User: The target is a DsrE/DsrF-like family protein from Glutamicibacter creatinolyticus, and the binder is a 79-residue minibinder.
Target sequence: MSEQRTGQARTVVLHASDKVQDVQRAIDSARRLGEAFEGVRVRIIINGQALDAATGLRPDRLPPETTVGVCAVGLANRGIDAAQLPAGIQVVPAAPIAIAQEQFAGAAYVRL
Starting binder sequence: NPEEERLVSEEDFRRLQRLKEEKNEEEFFRFLARKLGVNVKIEPDDDWGRLTAKFFREVIKNGTPAQRRALFRVFMAFQ

Computed backbone of the complex, before any changes:
């Protein structure tokens, strides 16, 4: 019959914006979410001052089912060179829009 | 807005959609650069994300308001 987990994927958006340390906190939280829940996908969205951590990301070291999106407008405003972005990082036009799209699709939202 | 439509017309938008669906990313960005009138270097190891970031950097740093709005309109449609 109907269950809380009736085949629908659960997505959590982790939003890192205020400082570079929020990116590692988001990665740590993604790991804990994967341990606490089955079938969870995590999308980390980075903008603001937290973008200064973007060039140091290691996408191959992210927790399972975890992706990272960085704000293109934010990268441009902060002068972060696109050539310095690691391969495999998603780039979204604007963080608020990407977050809203995830929430319209049913994602939980956590700001770090 | 007629000025934004001059840069990327409905016909151009449909071509961008076809290029995206065909996964022809290099031609997608080359066509987009021509329509916007921007100079963005497309390098062999650029993926979709890097090219997206390069285009936004170019229009924010050097672009007109119409170029910025047109670029934003395109990427809002294609995620």
């Amino acid at each position: 019959m109907s269950e809380q987990r009736t085949g629908q994927a659960r997505t959590v958006v982790l939003h890192a914006s205020d400082k570079v340390q929020d990116v590692q906190r988001a990665i740590d939280s993604a790991r804990r979410l994967g341990e606490a829940f089955e079938g969870v996908r995590v999308r980390i969205i980075i903008n603001g001052q937290a973008l200064d951590a973007a060039t140091g990301l290691r996408p191959d070291r992210l927790p399972p089912e975890t992706t990272v999106g960085v704000c293109a407008v934010g990268l441009a405003n902060r002068g972060i060179d696109a050539a310095q972005l690691p391969a495999g990082i998603q780039v979204v036009p604007a963080a608020p829009i990407a977050i809203a799209q995830e929430q319209f699709a049913g994602a939980a939202y956590v700001r770090l | 807005n007629p000025e934004e439509e001059r840069l990327v017309s409905e016909e151009d938008f449909r071509r961008l959609q076809r290029l995206k669906e065909e996964k022809n990313e290099e031609e997608f960005f080359r066509f987009l650069a021509r329509k916007l009138g921007v100079n963005v270097k497309i390098e062999p190891d650029d993926d979709w994300g890097r090219l997206t970031a390069k285009f936004f950097r170019e229009v924010i740093k050097n672009g007109t308001p119409a170029q910025r709005r047109a670029l934003f309109r395109v990427f809002m449609a294609f995620q």
No design discussed here has been made or tested; the structures and the effects on binding are all computed. Trial 1 makes R50->W + K54->P in the binder's helix 4. How does the pair fare against the starting design, the first reference?

Expert: It comes out behind in the prediction, a plain loss, so the reference stays as it is. In the reference, the binder's R50 side chain hydrogen-bonds to the backbone of the target's L85, while K54 only grazes the target's A82. With the pair in place, the model has no placement it trusts, so the new contacts can't be described. Tryptophan lacks arginine's charge and proline tends to disrupt helices, so either replacement could contribute; the trial doesn't separate them.

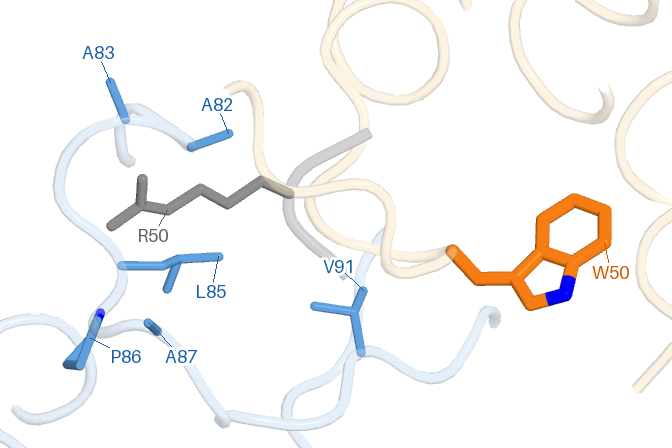
R50->W + K54->P laid onto the earlier design's pose, with old side chains gray, new ones orange, and target residues including A82, L85 and A87 blue. Here and below, any dashes link polar atoms that lie close in one sampled model; the description keeps to bonds found in a majority of the models.

User: Trial 2 moves to helix 5 and makes M76->V. What is the outcome?

Expert: It is predicted to be tolerated, with about the same result, and the reference is kept. M76 packs against the target's I97. V76 has only light contact with I97 and P93. Valine is shorter but still hydrophobic, which may be why so little changes.

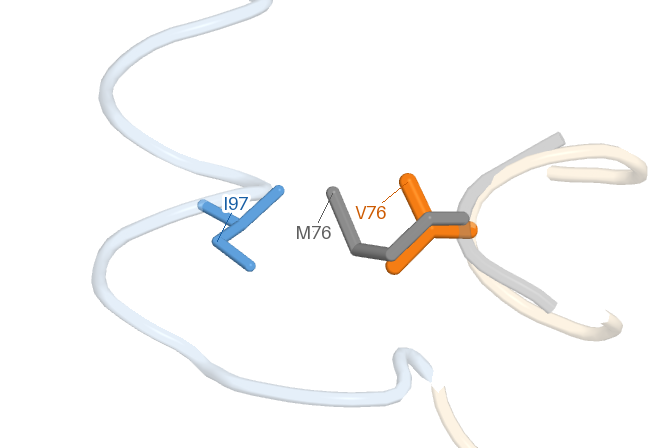
M76->V in helix 5, beside the target's I97.

User: Trial 3 makes R57->N in helix 4 + M76->F in helix 5. Does the pair help or hurt?

Expert: A large predicted gain: this design becomes the new reference, with N57 and F76 carried forward. R57 rests on the target's A76; N57 keeps that contact and adds a side-chain hydrogen bond to the backbone of I80. At the other site, M76 touches I97, whereas F76 packs on both I97 and P93. Elsewhere, the binder's D47 now meets the target's A87, and its A53 meets A82 and V91. A small polar side chain at 57 and a broad aromatic one at 76 both seem to suit their surroundings, but the gain belongs to the pair.

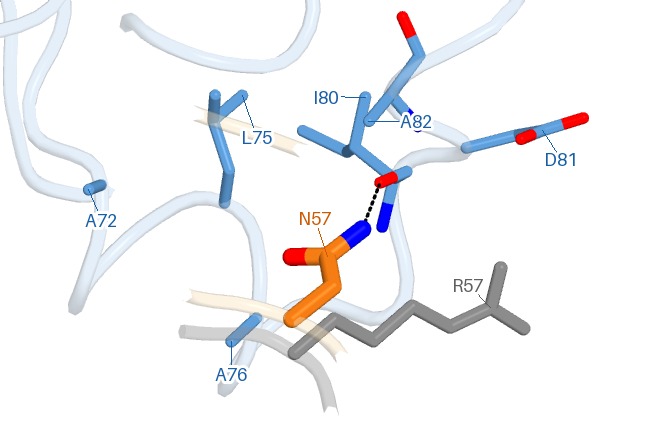
The R57->N replacement in helix 4, near the target's A76, I80 and A82.

User: Trial 4 starts from that new reference and makes F56->A + N57->D, neighbors in helix 4. How does it compare?

Expert: It is predicted to be damaging, by a large margin, so F56 and N57 stay. F56 packs on the target's A72 and P93, and N57 provides the contact with A76 and the hydrogen bond to I80's backbone. The model finds no reliable placement for the double variant. Alanine gives up most of phenylalanine's hydrophobic bulk and aspartate brings a negative charge; either may matter, and their shares are unknown.

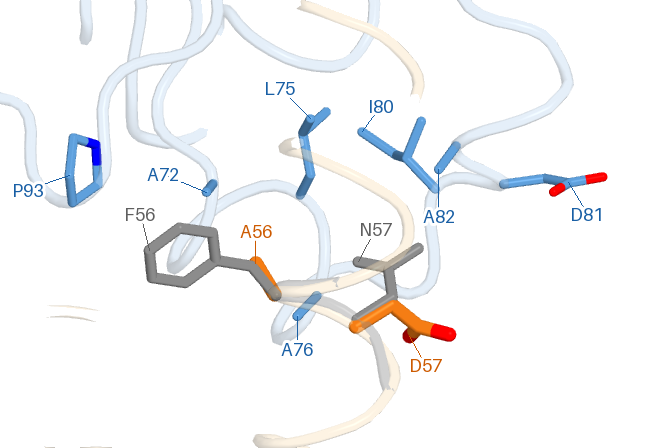
F56->A + N57->D laid onto the earlier design's pose, with the target's A72, A76, I80 and P93 among the residues drawn.

User: Trial 5 makes K54->R in helix 4, which keeps the positive charge. What does the prediction say?

Expert: A large predicted loss, and K54 remains in the reference. There, K54 packs against the target's A82 and A83. R54 makes only faint contact with those alanines and with D81. Nearby, N57 loses both its packing on A76 and its hydrogen bond to I80, and Q79 no longer packs on P93. Since the charge is unchanged, arginine's bulkier end group may be what fits less well here.

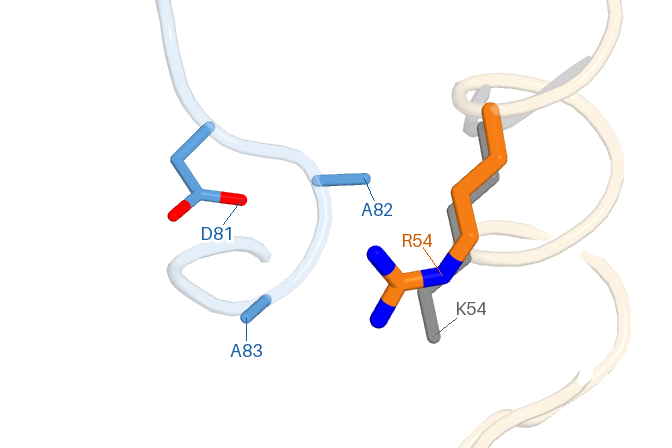
K54->R in helix 4, facing the target's D81, A82 and A83.

User: Trial 6 makes F76->A in helix 5. How does it fare?

Expert: It falls far behind in the prediction, and the reference keeps F76. That phenylalanine covers the target's P93 and I97; with A76 in the binder, no dependable pose emerges. The likely reason is lost hydrophobic surface, since alanine is much smaller. This is a single replacement, so the predicted loss can be assigned to it.

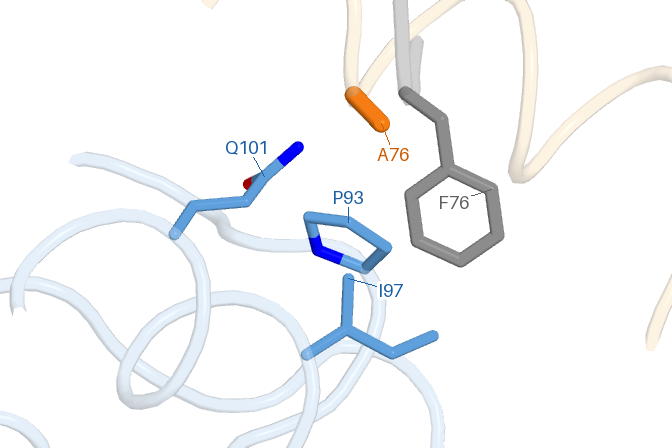
F76->A in helix 5, near the target's P93, I97 and Q101.

User: Trial 7 makes R50->F + K54->F, both in helix 4. Do two aromatic rings do well there?

Expert: No, the pair brings a large predicted loss and isn't carried forward. R50 packs on the target's A83 and hydrogen-bonds through its side chain to L85's backbone, while K54 packs on A82 and A83. The binding arrangement of the variant is too uncertain to read. Phenylalanine can't replace the charge or the side-chain hydrogen bonding of either residue, a plausible cause, though the two effects aren't separated.

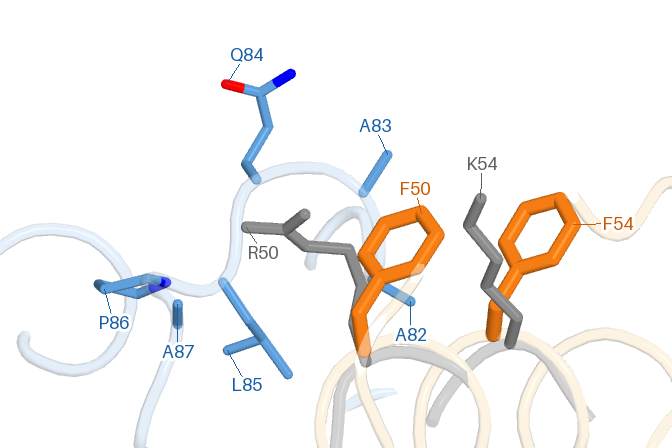
R50->F + K54->F laid onto the earlier design's pose, around the target's A82, A83, L85 and A87.

User: Trial 8 makes N57->P + I60->V, again in helix 4. What happens?

Expert: The pair is predicted to be damaging, and severely so; the reference is unchanged. It puts at risk N57's contacts with the target's A76 and the I80 backbone, together with I60's packing on V73 and A76. The modelled complex is not settled enough to show what replaces them. Proline's tendency to disturb a helix is a reasonable suspect, but the smaller valine changes at the same time.

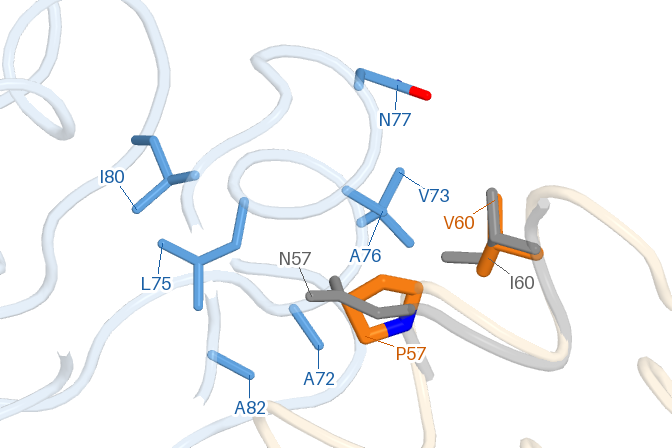
N57->P + I60->V laid onto the earlier design's pose, with the target's V73, A76 and I80 among the residues drawn.

User: Trial 9 makes K54->M + F56->H in helix 4. Where does that land?

Expert: Far behind the reference in the prediction, so both original residues stay. K54 packs on the target's A82 and A83, and F56 on A72 and P93. No trustworthy pose shows what M54 and H56 would touch. Methionine removes a charge and histidine is more polar than phenylalanine; both could weaken the match, and the trial can't rank them.

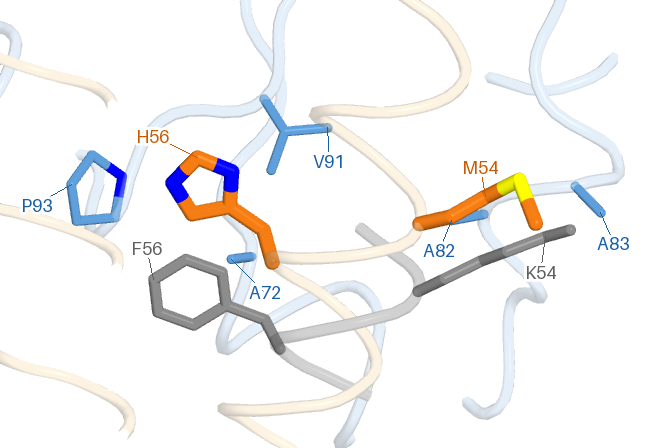
K54->M + F56->H in helix 4, near the target's A72, A82, A83 and P93.

User: Trial 10 makes A53->E + F56->Y in the same helix. Is it an improvement?

Expert: It is not: the predicted loss is large and the reference holds. The binder's A53 sits against the target's A82 and V91, and F56 against A72 and P93. Confidence in the variant's placement is too low to list its contacts. Glutamate puts a larger, charged group beside hydrophobic residues, and tyrosine adds a polar hydroxyl; the first looks like the harsher change, but that is only an inference.

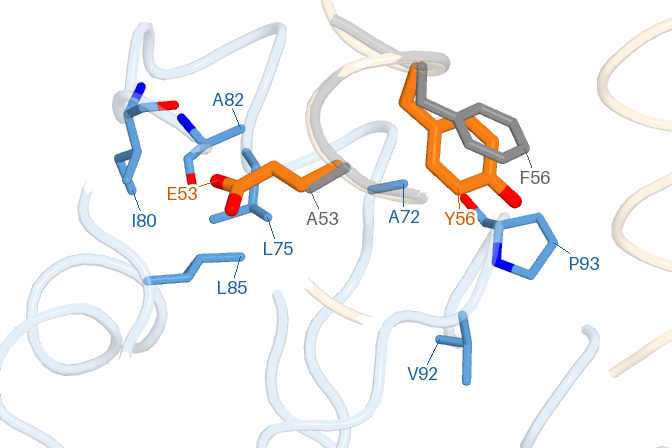
A53->E + F56->Y laid onto the earlier design's pose, with the target's A72, A82 and P93 among the residues drawn.

User: Trial 11 makes F75->A in helix 5. What is the effect?

Expert: A plain predicted gain, and A75 joins the reference. F75 makes only slight contact with the target's P93, while A75 packs on it properly. Q79, at the binder's end, gives up its packing on P93 and forms a hydrogen bond with the target's Q101. The smaller side chain may let this part of the binder sit closer to the proline.

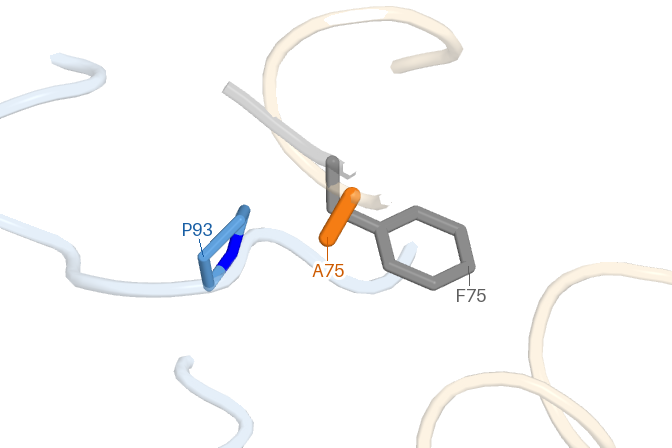
F75->A in helix 5, beside the target's P93.

User: Trial 12, from this updated reference, makes F72->K in helix 5. How does it compare?

Expert: It is predicted to be heavily damaging, so F72 stays. F72 packs on the target's V73 and P93, and once lysine takes its place the model offers no convincing pose. A charged side chain is a poor substitute for an aromatic one against two hydrophobic residues, which probably explains the loss.

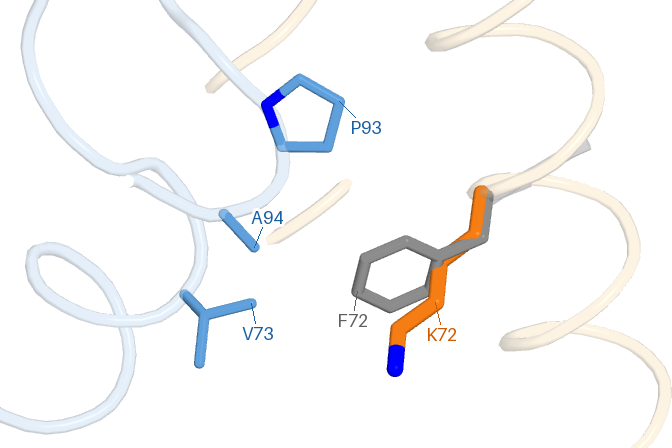
F72->K laid onto the earlier design's pose, near the target's V73, P93 and A94.

User: Trial 13 makes F72->K + F78->L, both in helix 5. Does the outcome differ?

Expert: It is again a large predicted loss, with nothing carried forward. This time a pose can be read, and K72 has no lasting contact with the target, where F72 packed on V73 and P93. Residue 78 has none before or after. R50 gains a hydrogen bond to A82's backbone but leaves A83, F76 reaches A94, and Q79 packs on P93. D47 loses both its packing on A87 and its hydrogen bond to G88's backbone. Lysine's poor match to a hydrophobic patch fits this result too; the part played by L78 is unknown.

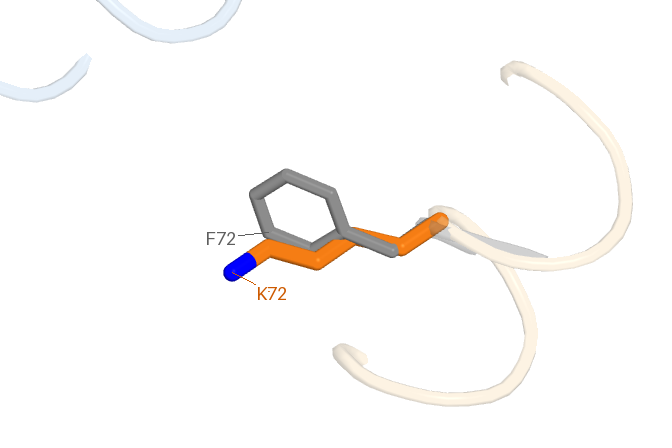
F72->K with the old binder laid onto the new pose, where no target residue is close enough to be drawn.

User: Trial 14 makes T52->V + F56->L in helix 4. What does the prediction give?

Expert: The pair comes out far behind, and the reference stands. T52's packing on the target's V91 fades to a light touch from V52. L56 still packs on A72 and P93 and even adds V91, but the binder shifts as a whole. I60 gains A72 and F76 gains A98, while D47 loses A87 and G88, and R50's hydrogen bond moves from L85's backbone to A83's. Leucine is hydrophobic but not aromatic, which may matter; the contacts at 56 alone don't explain the loss.

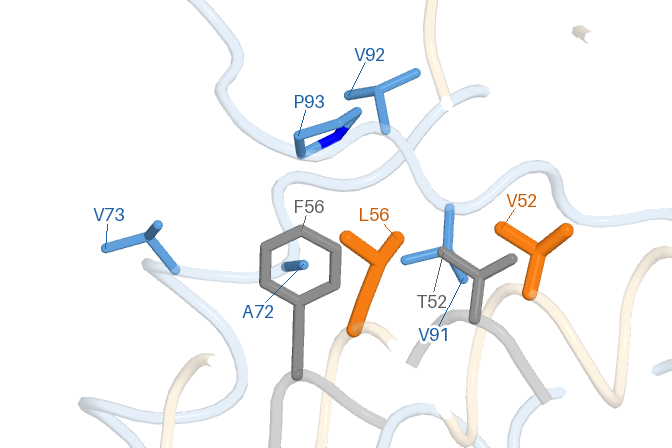
T52->V + F56->L in helix 4, near the target's A72, V91 and P93.

User: Trial 15 makes T52->V alone. Is it tolerated?

Expert: Not quite: there is a plain predicted loss, smaller than that of the preceding pair, and T52 is retained. V52 still packs on the target's V91, so the direct contact doesn't explain the result. Nearby, K54 loses its packing on A82 and A83, and R50 trades packing on A83 for packing on L85. The weakened lysine contacts may be part of the cost.

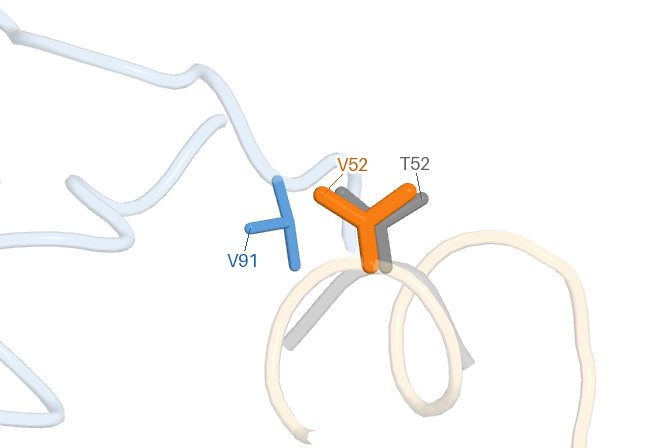
T52->V in helix 4, facing the target's V91.

User: Trial 16 makes F56->S alone in helix 4. What is the verdict?

Expert: A large predicted loss, and the reference keeps F56. The phenylalanine's packing on the target's A72 and P93 has no visible successor, because the serine variant yields no firm pose. Serine is small and polar, so it can offer little hydrophobic cover. Here the replacement stands alone, and the loss is its own.

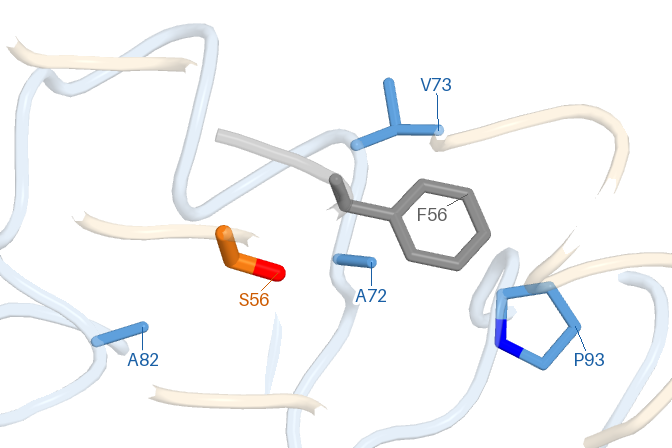
F56->S in helix 4, near the target's A72, V73 and P93.

User: Trial 17 makes W48->F + F56->L, both in helix 4. How does it turn out?

Expert: It is predicted to be strongly damaging, and the reference does not change. W48 has no steady contact with the target, whereas F56 packs on A72 and P93. The variant's pose is too doubtful to interpret. Losing the aromatic ring at 56 is a possible cause, but W48->F comes with it and its share can't be judged.

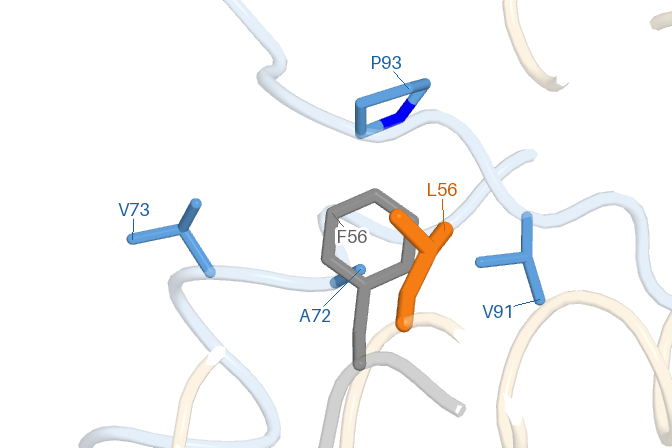
The F56->L replacement in helix 4, near the target's A72, V91 and P93.

User: Which design is the overall best, then?

Expert: The reference set by trial 11, which carries R57->N, M76->F and F75->A. Its predicted gain over the starting design is large, and its modelled interface is confident.
Final binder sequence: NPEEERLVSEEDFRRLQRLKEEKNEEEFFRFLARKLGVNVKIEPDDDWGRLTAKFFNEVIKNGTPAQRRALFRVAFAFQ

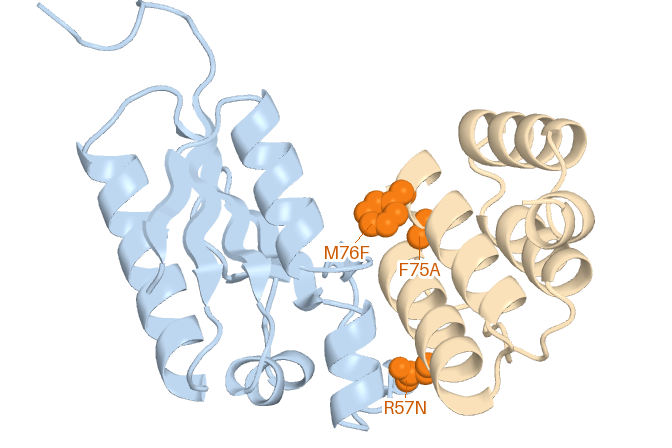
The whole final complex, with the target pale blue, the binder pale orange, and the changed side chains N57, A75 and F76 as orange spheres.

User: What does this target want from a binder?

Expert: The predictions favor hydrophobic aromatic side chains at the binder's 56, 72 and 76, covering the target's A72, V73, P93 and I97. The single replacements F56->S, F72->K and F76->A all bring large predicted losses, so small or polar groups at 56, charge at 72 and a cut to alanine at 76 are best avoided. Leucine at 56 fares badly too, but only in company with other changes.

Not every nearby position wants bulk. At 75, alanine is favored over phenylalanine against P93. At 53, alanine fits beside the target's A82 and V91; glutamate looks risky, though it was tried only together with F56->Y.

Along helix 4, the predictions favor K54 against A82 and A83, and even arginine is a poor stand-in. T52 is preferred to valine, for reasons the contacts only partly show. R50 is worth keeping for its hydrogen bond to L85's backbone, and N57 for its bond to I80's backbone, with the caution that both were only ever changed alongside another residue. I60 packs on V73 and A76, but its own importance isn't isolated. Proline within this helix appears only in losing pairs, so it is sensible to avoid.

At the edges, D47 meets A87 and G88, and Q79 bonds with Q101. Neither was replaced directly, so they are contacts to preserve rather than proven requirements.